Biochemist: A phenylalanine in a loop of the target sits against several residues of our nanobody at once. The target is a PsbP C-terminal domain-containing protein from a Cytophagia bacterium, and both chains are numbered sequentially, without an antibody scheme.

Target: MKKLTTVFLIIISVLWSSQSFAQKLQSDEGNFSIEFPCTYQKESSEDEVQTTHKFTCDKDNVTFFLGYTVHETEIFGHSDLAQVSVDSFLETVGGEMVSQEEWKILKNPGLKSVMTINDGAVLINYRVVLVDQNQYQLVVLAAKEDFDEKAAEKFFKSFKLEK

Starting nanobody: QVQLQESGGGLVQPGGSLRLSCAASGDISNIKIVGWYRQAPGHQRELVAVKYDGATPYYTESVKGRFTISRDNARKMVYLQMNSLKPEDTAVYYCNAVEVLAAGGFTENTHYWGQGTQVTVSS

Structure prediction before any mutation:
């Protein structure tokens, strides 16, 4: 059994660009695709029961996150696990819930939420969906004055499960 | 950091009952998921029961109606009541606690495990 968390940084060099540009992520392992509005950085970690992959990019003072976790054993109660993810995120960041709604993709259970931190100074759109043994988290956050609703919607809408 | 220790295993005849206990030590304030797993010789570890904060428990199909998971936060205990035991329930049972925190912009799970307790159901 592996007890060590291994973090791998993958640096992608682009010979013709020092500018940040939109980058499509196609994950065969994760069975999904999404379009980031900027060049993303990837981190991965693994323990004896799960592997987590995180992708992050920043554009125009907006941060875009995607994380997915592959659970090595069967998981139950997908809707309740999604709720634990939302509640734990909110608690950890010390935020306030603005709204929470059902978010289903191909009938897979999920939640979409809007939260604030720092007395409303920072706005967070947090979404989670569970598909079989995979958990996907999508986050867009920025200072309230920098939050780009159209960019956030485009990011979330570009998320597609691949079968 | 959380440490877990199981107790209550043993030898029992088919149809009998056992209550497994799991004592937690350390800071359990962010433990949001508790569960029981089991592993029989030559098999992979499998989920038996899980309880999410604020939700009713879930059970693998073969133990529904026979097993009950419960949690007592004041005593830092997790329990598995096992009734109507069958030979196929023979395994090492592991307590599982999951710390759920946001780190780097995501909620992440950290699993803690006990060292296991043997349950043997034999006629």

Structural biologist: That is the target's F76. Every structure here is computed, and each effect comes from comparing predicted interfaces, not from measurement. Each variant is judged against the parent sequence, the best design so far.

Biochemist: What does Y52R do in the binder's CDR2?

Structural biologist: It comes out far behind in the prediction. The tyrosine hydrogen-bonds to the backbone of target F76 and packs against F76, G77, D80, L81 and V84. Arginine yields no reliable pose, perhaps because a flexible, charged chain cannot replace a ring on this partly hydrophobic patch.

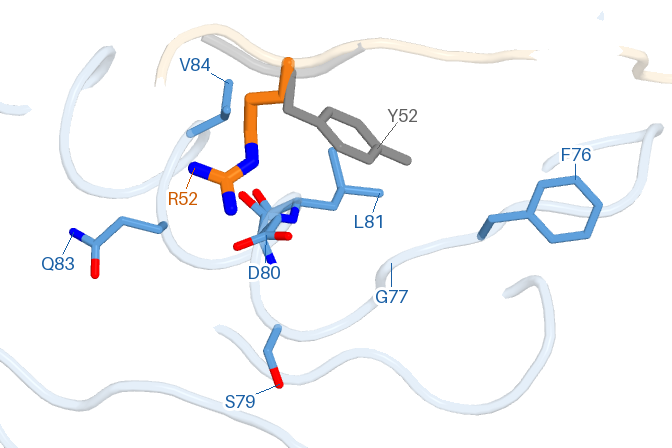
Y52R overlaid on the parent's pose near target F76, D80, L81 and V84, with the old side chain gray, the new one orange and target residues blue. Dashes in these pictures mark polar contacts in a single prediction; the text counts only contacts that most of the models share.

Biochemist: And N109K, in CDR3?

Structural biologist: The modelled interface improves. Lysine keeps the backbone hydrogen bond to target Q50 and adds hydrogen bonds to H71 and Q135, also resting against H71. Its length probably reaches partners that asparagine cannot. K109 joins the parent sequence.

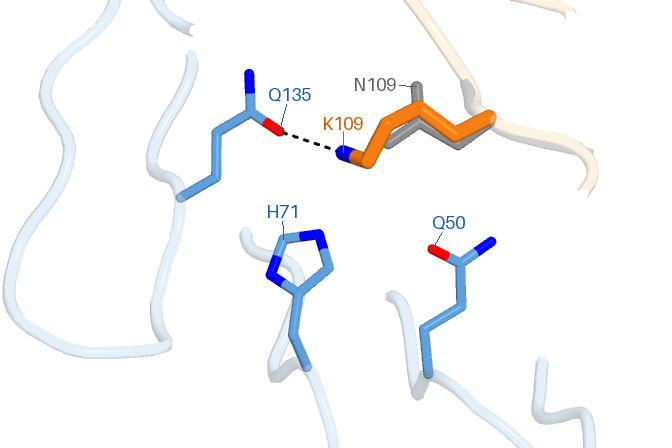
N109K with target Q50, H71 and Q135.

Biochemist: What about L101I, in the same loop?

Structural biologist: It comes out ahead and is kept. Both side chains only graze target T92, so direct contact does not explain the gain. Binder T107 rearranges its hydrogen bonds, gaining target S85 and Y126 and losing one to Q137, which suggests that the branched isoleucine alters how the loop sits.

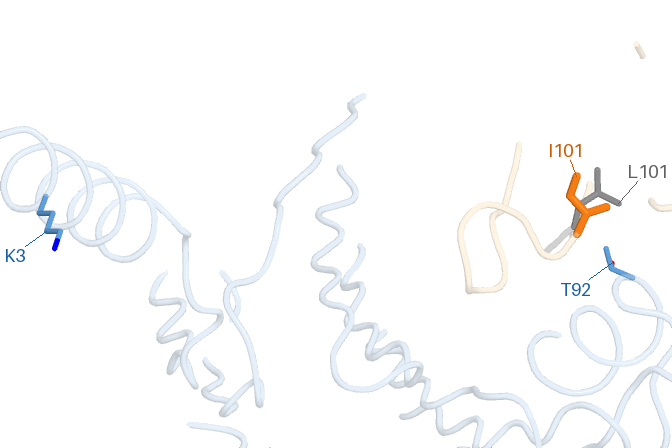
L101I with target K3 and T92.

Biochemist: Suppose Y58N in CDR2 comes together with T107A in CDR3.

Structural biologist: The modelled interface improves, and both enter the parent sequence. Asparagine covers less of the target than tyrosine but still touches F76 and hydrogen-bonds to D80. Alanine gives up the hydroxyl's bonds to target S85 and Y126, retaining packing on S85 and the backbone bond to Q137. Elsewhere, binder I101 settles against target T92 and binder H111 bonds to target Q50. Neither replacement can be credited alone.

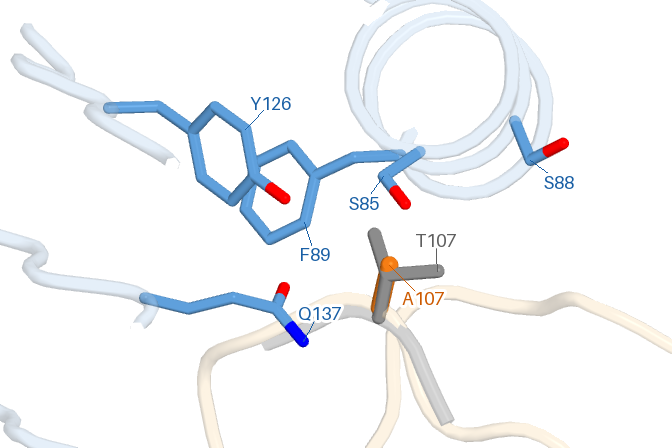
T107A with target S85, F89, Y126 and Q137.

Biochemist: How do G105I and F106V fare in CDR3?

Structural biologist: They fall far behind in the prediction. Isoleucine reaches target F65 and L141, where glycine makes little contact. Valine touches F65 and Q137 but loses the phenylalanine's packing on the target's strand residues T52, K54 and G67, and the pose shifts. Added bulk, the missing ring or both could be responsible.

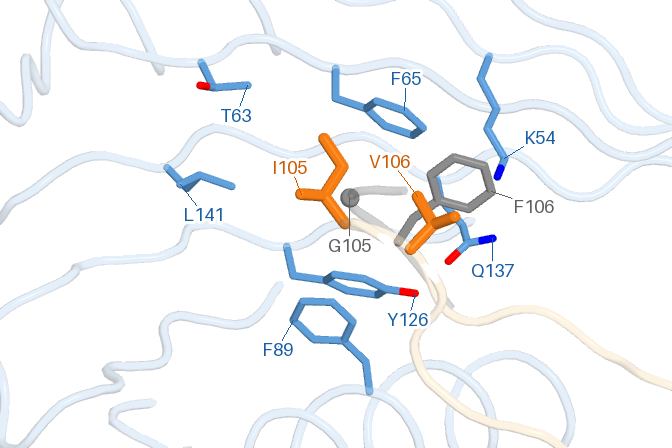
G105I and F106V with target K54, F65, Q137 and L141.

Biochemist: Back in CDR2, what does Y52P give?

Structural biologist: The modelled interface deteriorates sharply. Proline touches only target L81, losing the bond to the F76 backbone and the packing on G77, D80 and V84. It seems too short to span this patch.

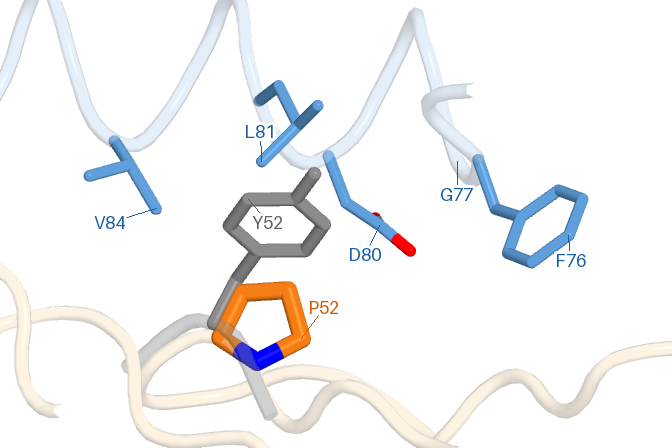
Y52P with target F76, G77, D80, L81 and V84.

Biochemist: And Y52K?

Structural biologist: It too lands far behind, with no dependable pose. Lysine has length, and target D80 offers a nearby opposite charge, but all three replacements here lack the flat ring and hydroxyl that probably make tyrosine fit.

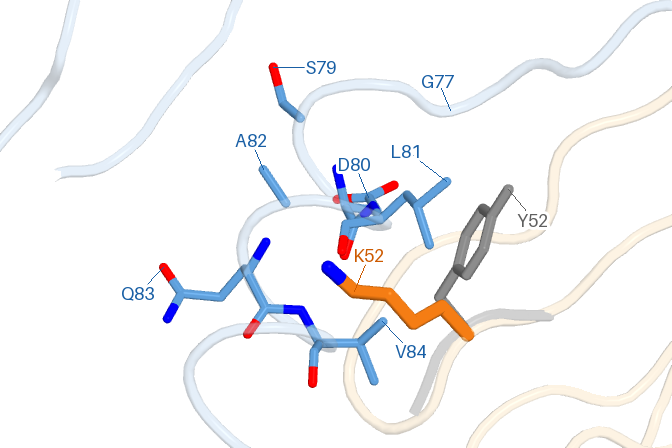
Y52K overlaid on the parent's pose near target G77, D80, L81 and V84.

Biochemist: What happens with A107F in CDR3?

Structural biologist: The modelled interface deteriorates greatly. The ring contacts target F89 and Q137, but the packing on S85 and the backbone bond to Q137 disappear, as does binder A102's backbone bond to target T92. I infer that the bulk pushes the loop out of place.

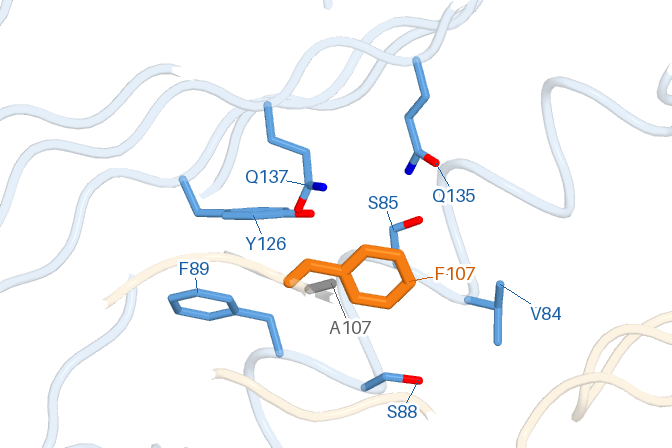
A107F with target S85, F89, Y126 and Q137.

Biochemist: And Y59F, in CDR2?

Structural biologist: The prediction is essentially unchanged, so the parent sequence stays. Either ring just brushes target F76, and the hydroxyl appears to contribute little.

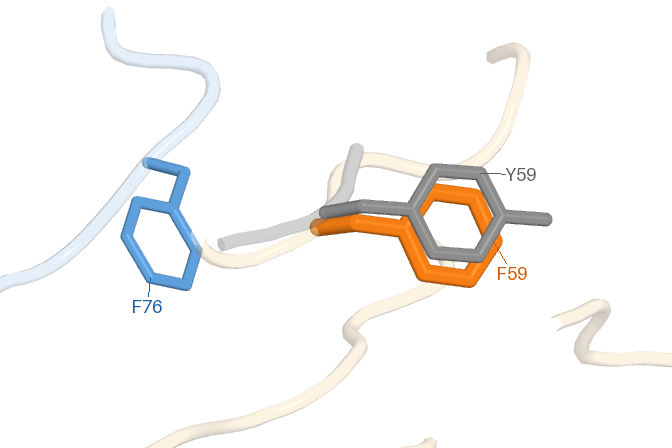
Y59F with target F76.

Biochemist: What comes of pairing I101P with H111S in CDR3?

Structural biologist: The variant comes out far behind, without a trustworthy pose. In the parent, isoleucine lies against target T92, while histidine packs on target V49 and Q50 and hydrogen-bonds to Q50. Proline may distort the loop and serine may be too short, but their effects cannot be separated.

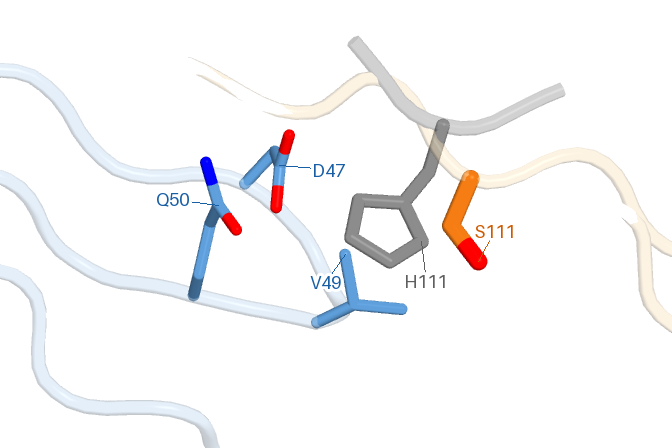
H111S with target D47, V49 and Q50.

Biochemist: How about G104L, also in CDR3?

Structural biologist: The modelled interface deteriorates. Glycine skims target F65, and leucine only skims E43, K54 and F65, while binder I101 loses its packing on target T92. The loop may need glycine's flexibility, though the contacts do not settle that.

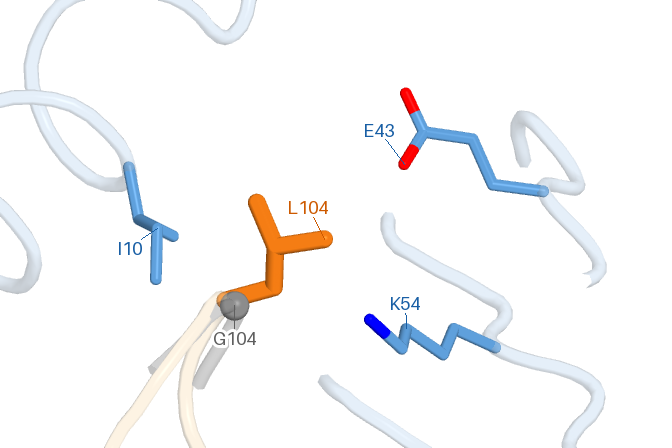
G104L with target I10, E43 and K54.

Biochemist: And N30K in CDR1 with G105Q in CDR3?

Structural biologist: That pair comes out behind. Lysine makes no stable contact where asparagine grazes target T92. Glutamine packs against target T63, F65 and V139, but binder H111 loses its bond to target Q50. Both variants that enlarge position 105 add contacts and still trail, although each carries a second replacement.

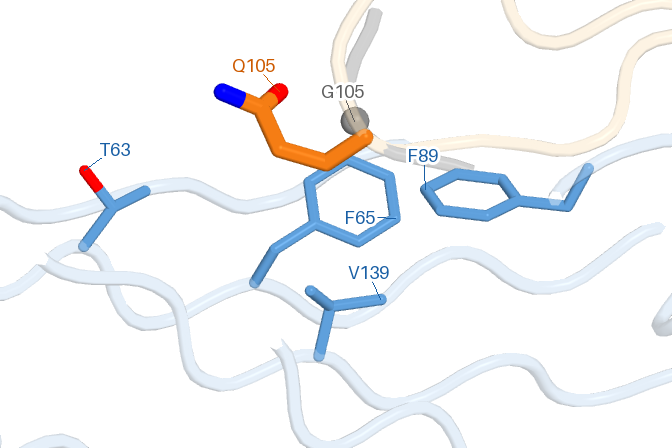
G105Q with target T63, F65, F89 and V139.

Biochemist: What does V50S do in the binder's CDR2?

Structural biologist: It ends up far behind in the prediction. Valine packs against target F76, whereas serine hydrogen-bonds to target D80 in a different pose. The hydrophobic contact probably helps hold the nanobody's orientation.

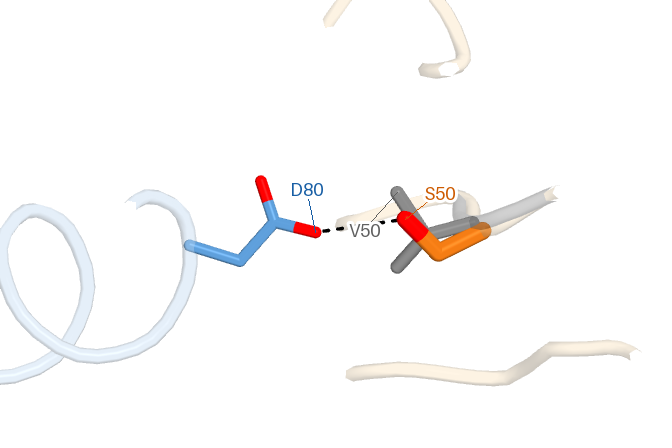
V50S with target D80, the parent binder overlaid on the variant's pose.

Biochemist: And A107G in CDR3?

Structural biologist: The modelled interface deteriorates markedly. Glycine loses the packing on target S85 and the backbone bond to Q137, making only glancing contact with F89 and Q137. Alongside the phenylalanine result, this suggests the position needs a side chain, but a compact one.

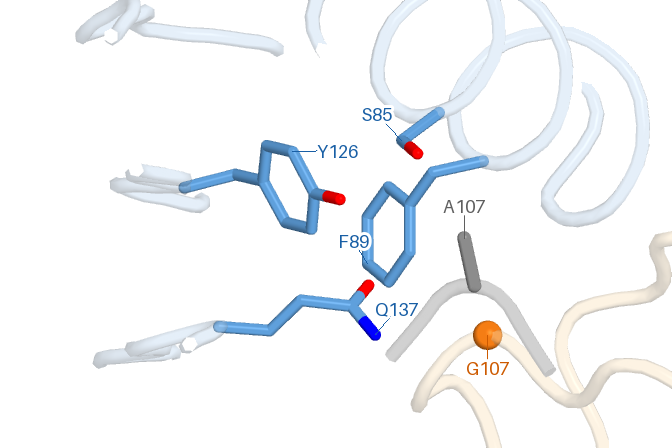
A107G with target S85, F89, Y126 and Q137.

Biochemist: Next door, what about E108L?

Structural biologist: It trails far behind, and no convincing pose emerges. Glutamate forms a salt bridge with target K54, which leucine cannot, so that charge pair likely helps anchor CDR3.

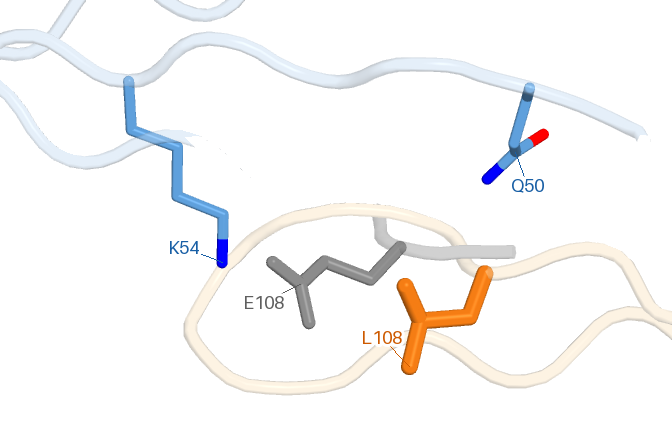
E108L with target Q50 and K54.

Biochemist: How does Y59K fare in CDR2?

Structural biologist: It comes out behind. Lysine, like tyrosine, hardly meets target F76, so the contacts offer no explanation. Since phenylalanine is tolerated, a ring here may support the binder's own structure.

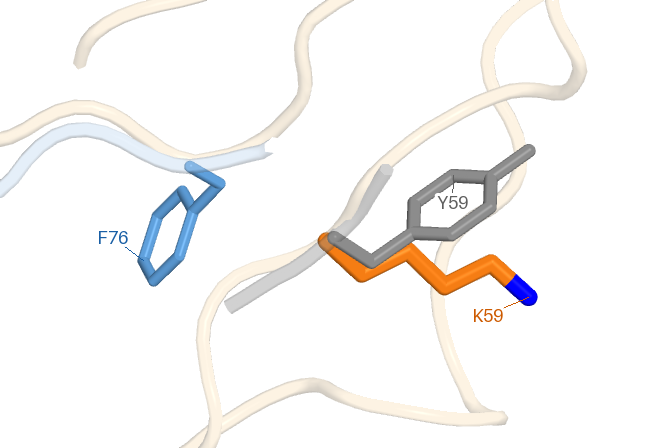
Y59K with target F76.

Biochemist: And N58R in CDR2 with A102S in CDR3?

Structural biologist: The modelled interface deteriorates. Arginine turns the hydrogen bond with target D80 into a salt bridge and packs on F76 and G77. Serine keeps alanine's contacts with target F89 and T92 and adds a hydrogen bond to T92. Only binder Y37's packing on target V49 is lost, so the contacts explain little. Burying polar groups may cost more than the new bonds return.

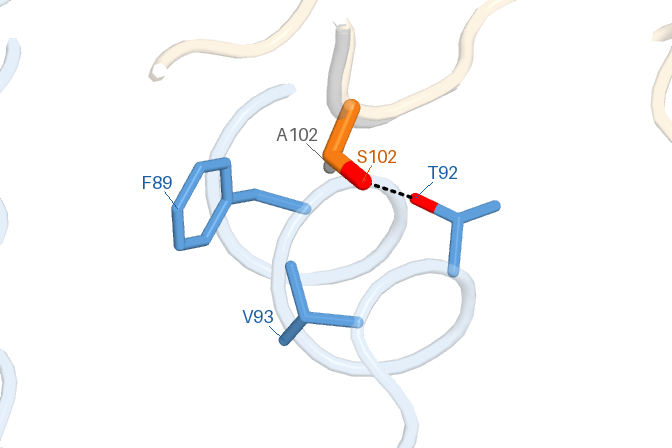
A102S with target F89, T92 and V93.

Biochemist: What about I101T with A107S, both in CDR3?

Structural biologist: Together they come out far behind. Threonine loosens the contact with target T92, while serine preserves alanine's contacts with target S85 and Q137. Binder Y37 again leaves target V49. These modest changes do not account for so large a drop, and neither replacement is isolated.

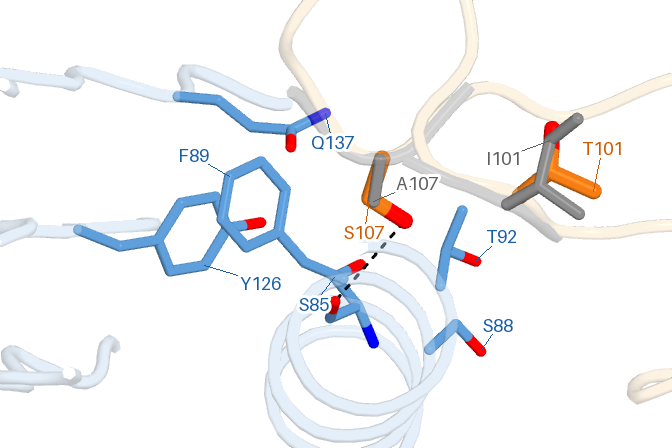
I101T and A107S with target S85, F89, T92 and Q137.

Biochemist: Which design is best overall?

Structural biologist: The one carrying Y58N, L101I, T107A and N109K. It comes out far ahead of the starting nanobody in the prediction, with a confidently modelled interface.

Final nanobody: QVQLQESGGGLVQPGGSLRLSCAASGDISNIKIVGWYRQAPGHQRELVAVKYDGATPNYTESVKGRFTISRDNARKMVYLQMNSLKPEDTAVYYCNAVEVIAAGGFAEKTHYWGQGTQVTVSS

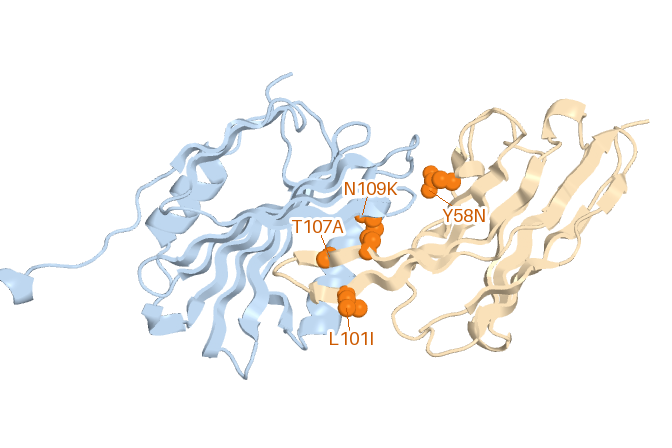
The final complex, with the target pale blue, the binder pale orange and the side chains that differ from the start as orange spheres.

Biochemist: So what does this target want from a binder?

Structural biologist: Around the target's F76 loop and the helix after it, the predictions favor tyrosine at binder position 52 and hydrophobic valine at 50. In CDR3, they favor isoleucine at 101, a compact residue such as alanine at 107, glutamate at 108 facing target K54, and lysine at 109 reaching target H71 and Q135. Binder N58, F106 and H111 also sit in the favored interface, though they are only changed in pairs.

The predictions argue against charge or proline at binder position 52, either a large ring or glycine at 107, and losing the acid at 108. They favor keeping a ring at 59 and glycine at 104, and less certainly at 105. Extra contacts alone do not reliably improve the modelled interface.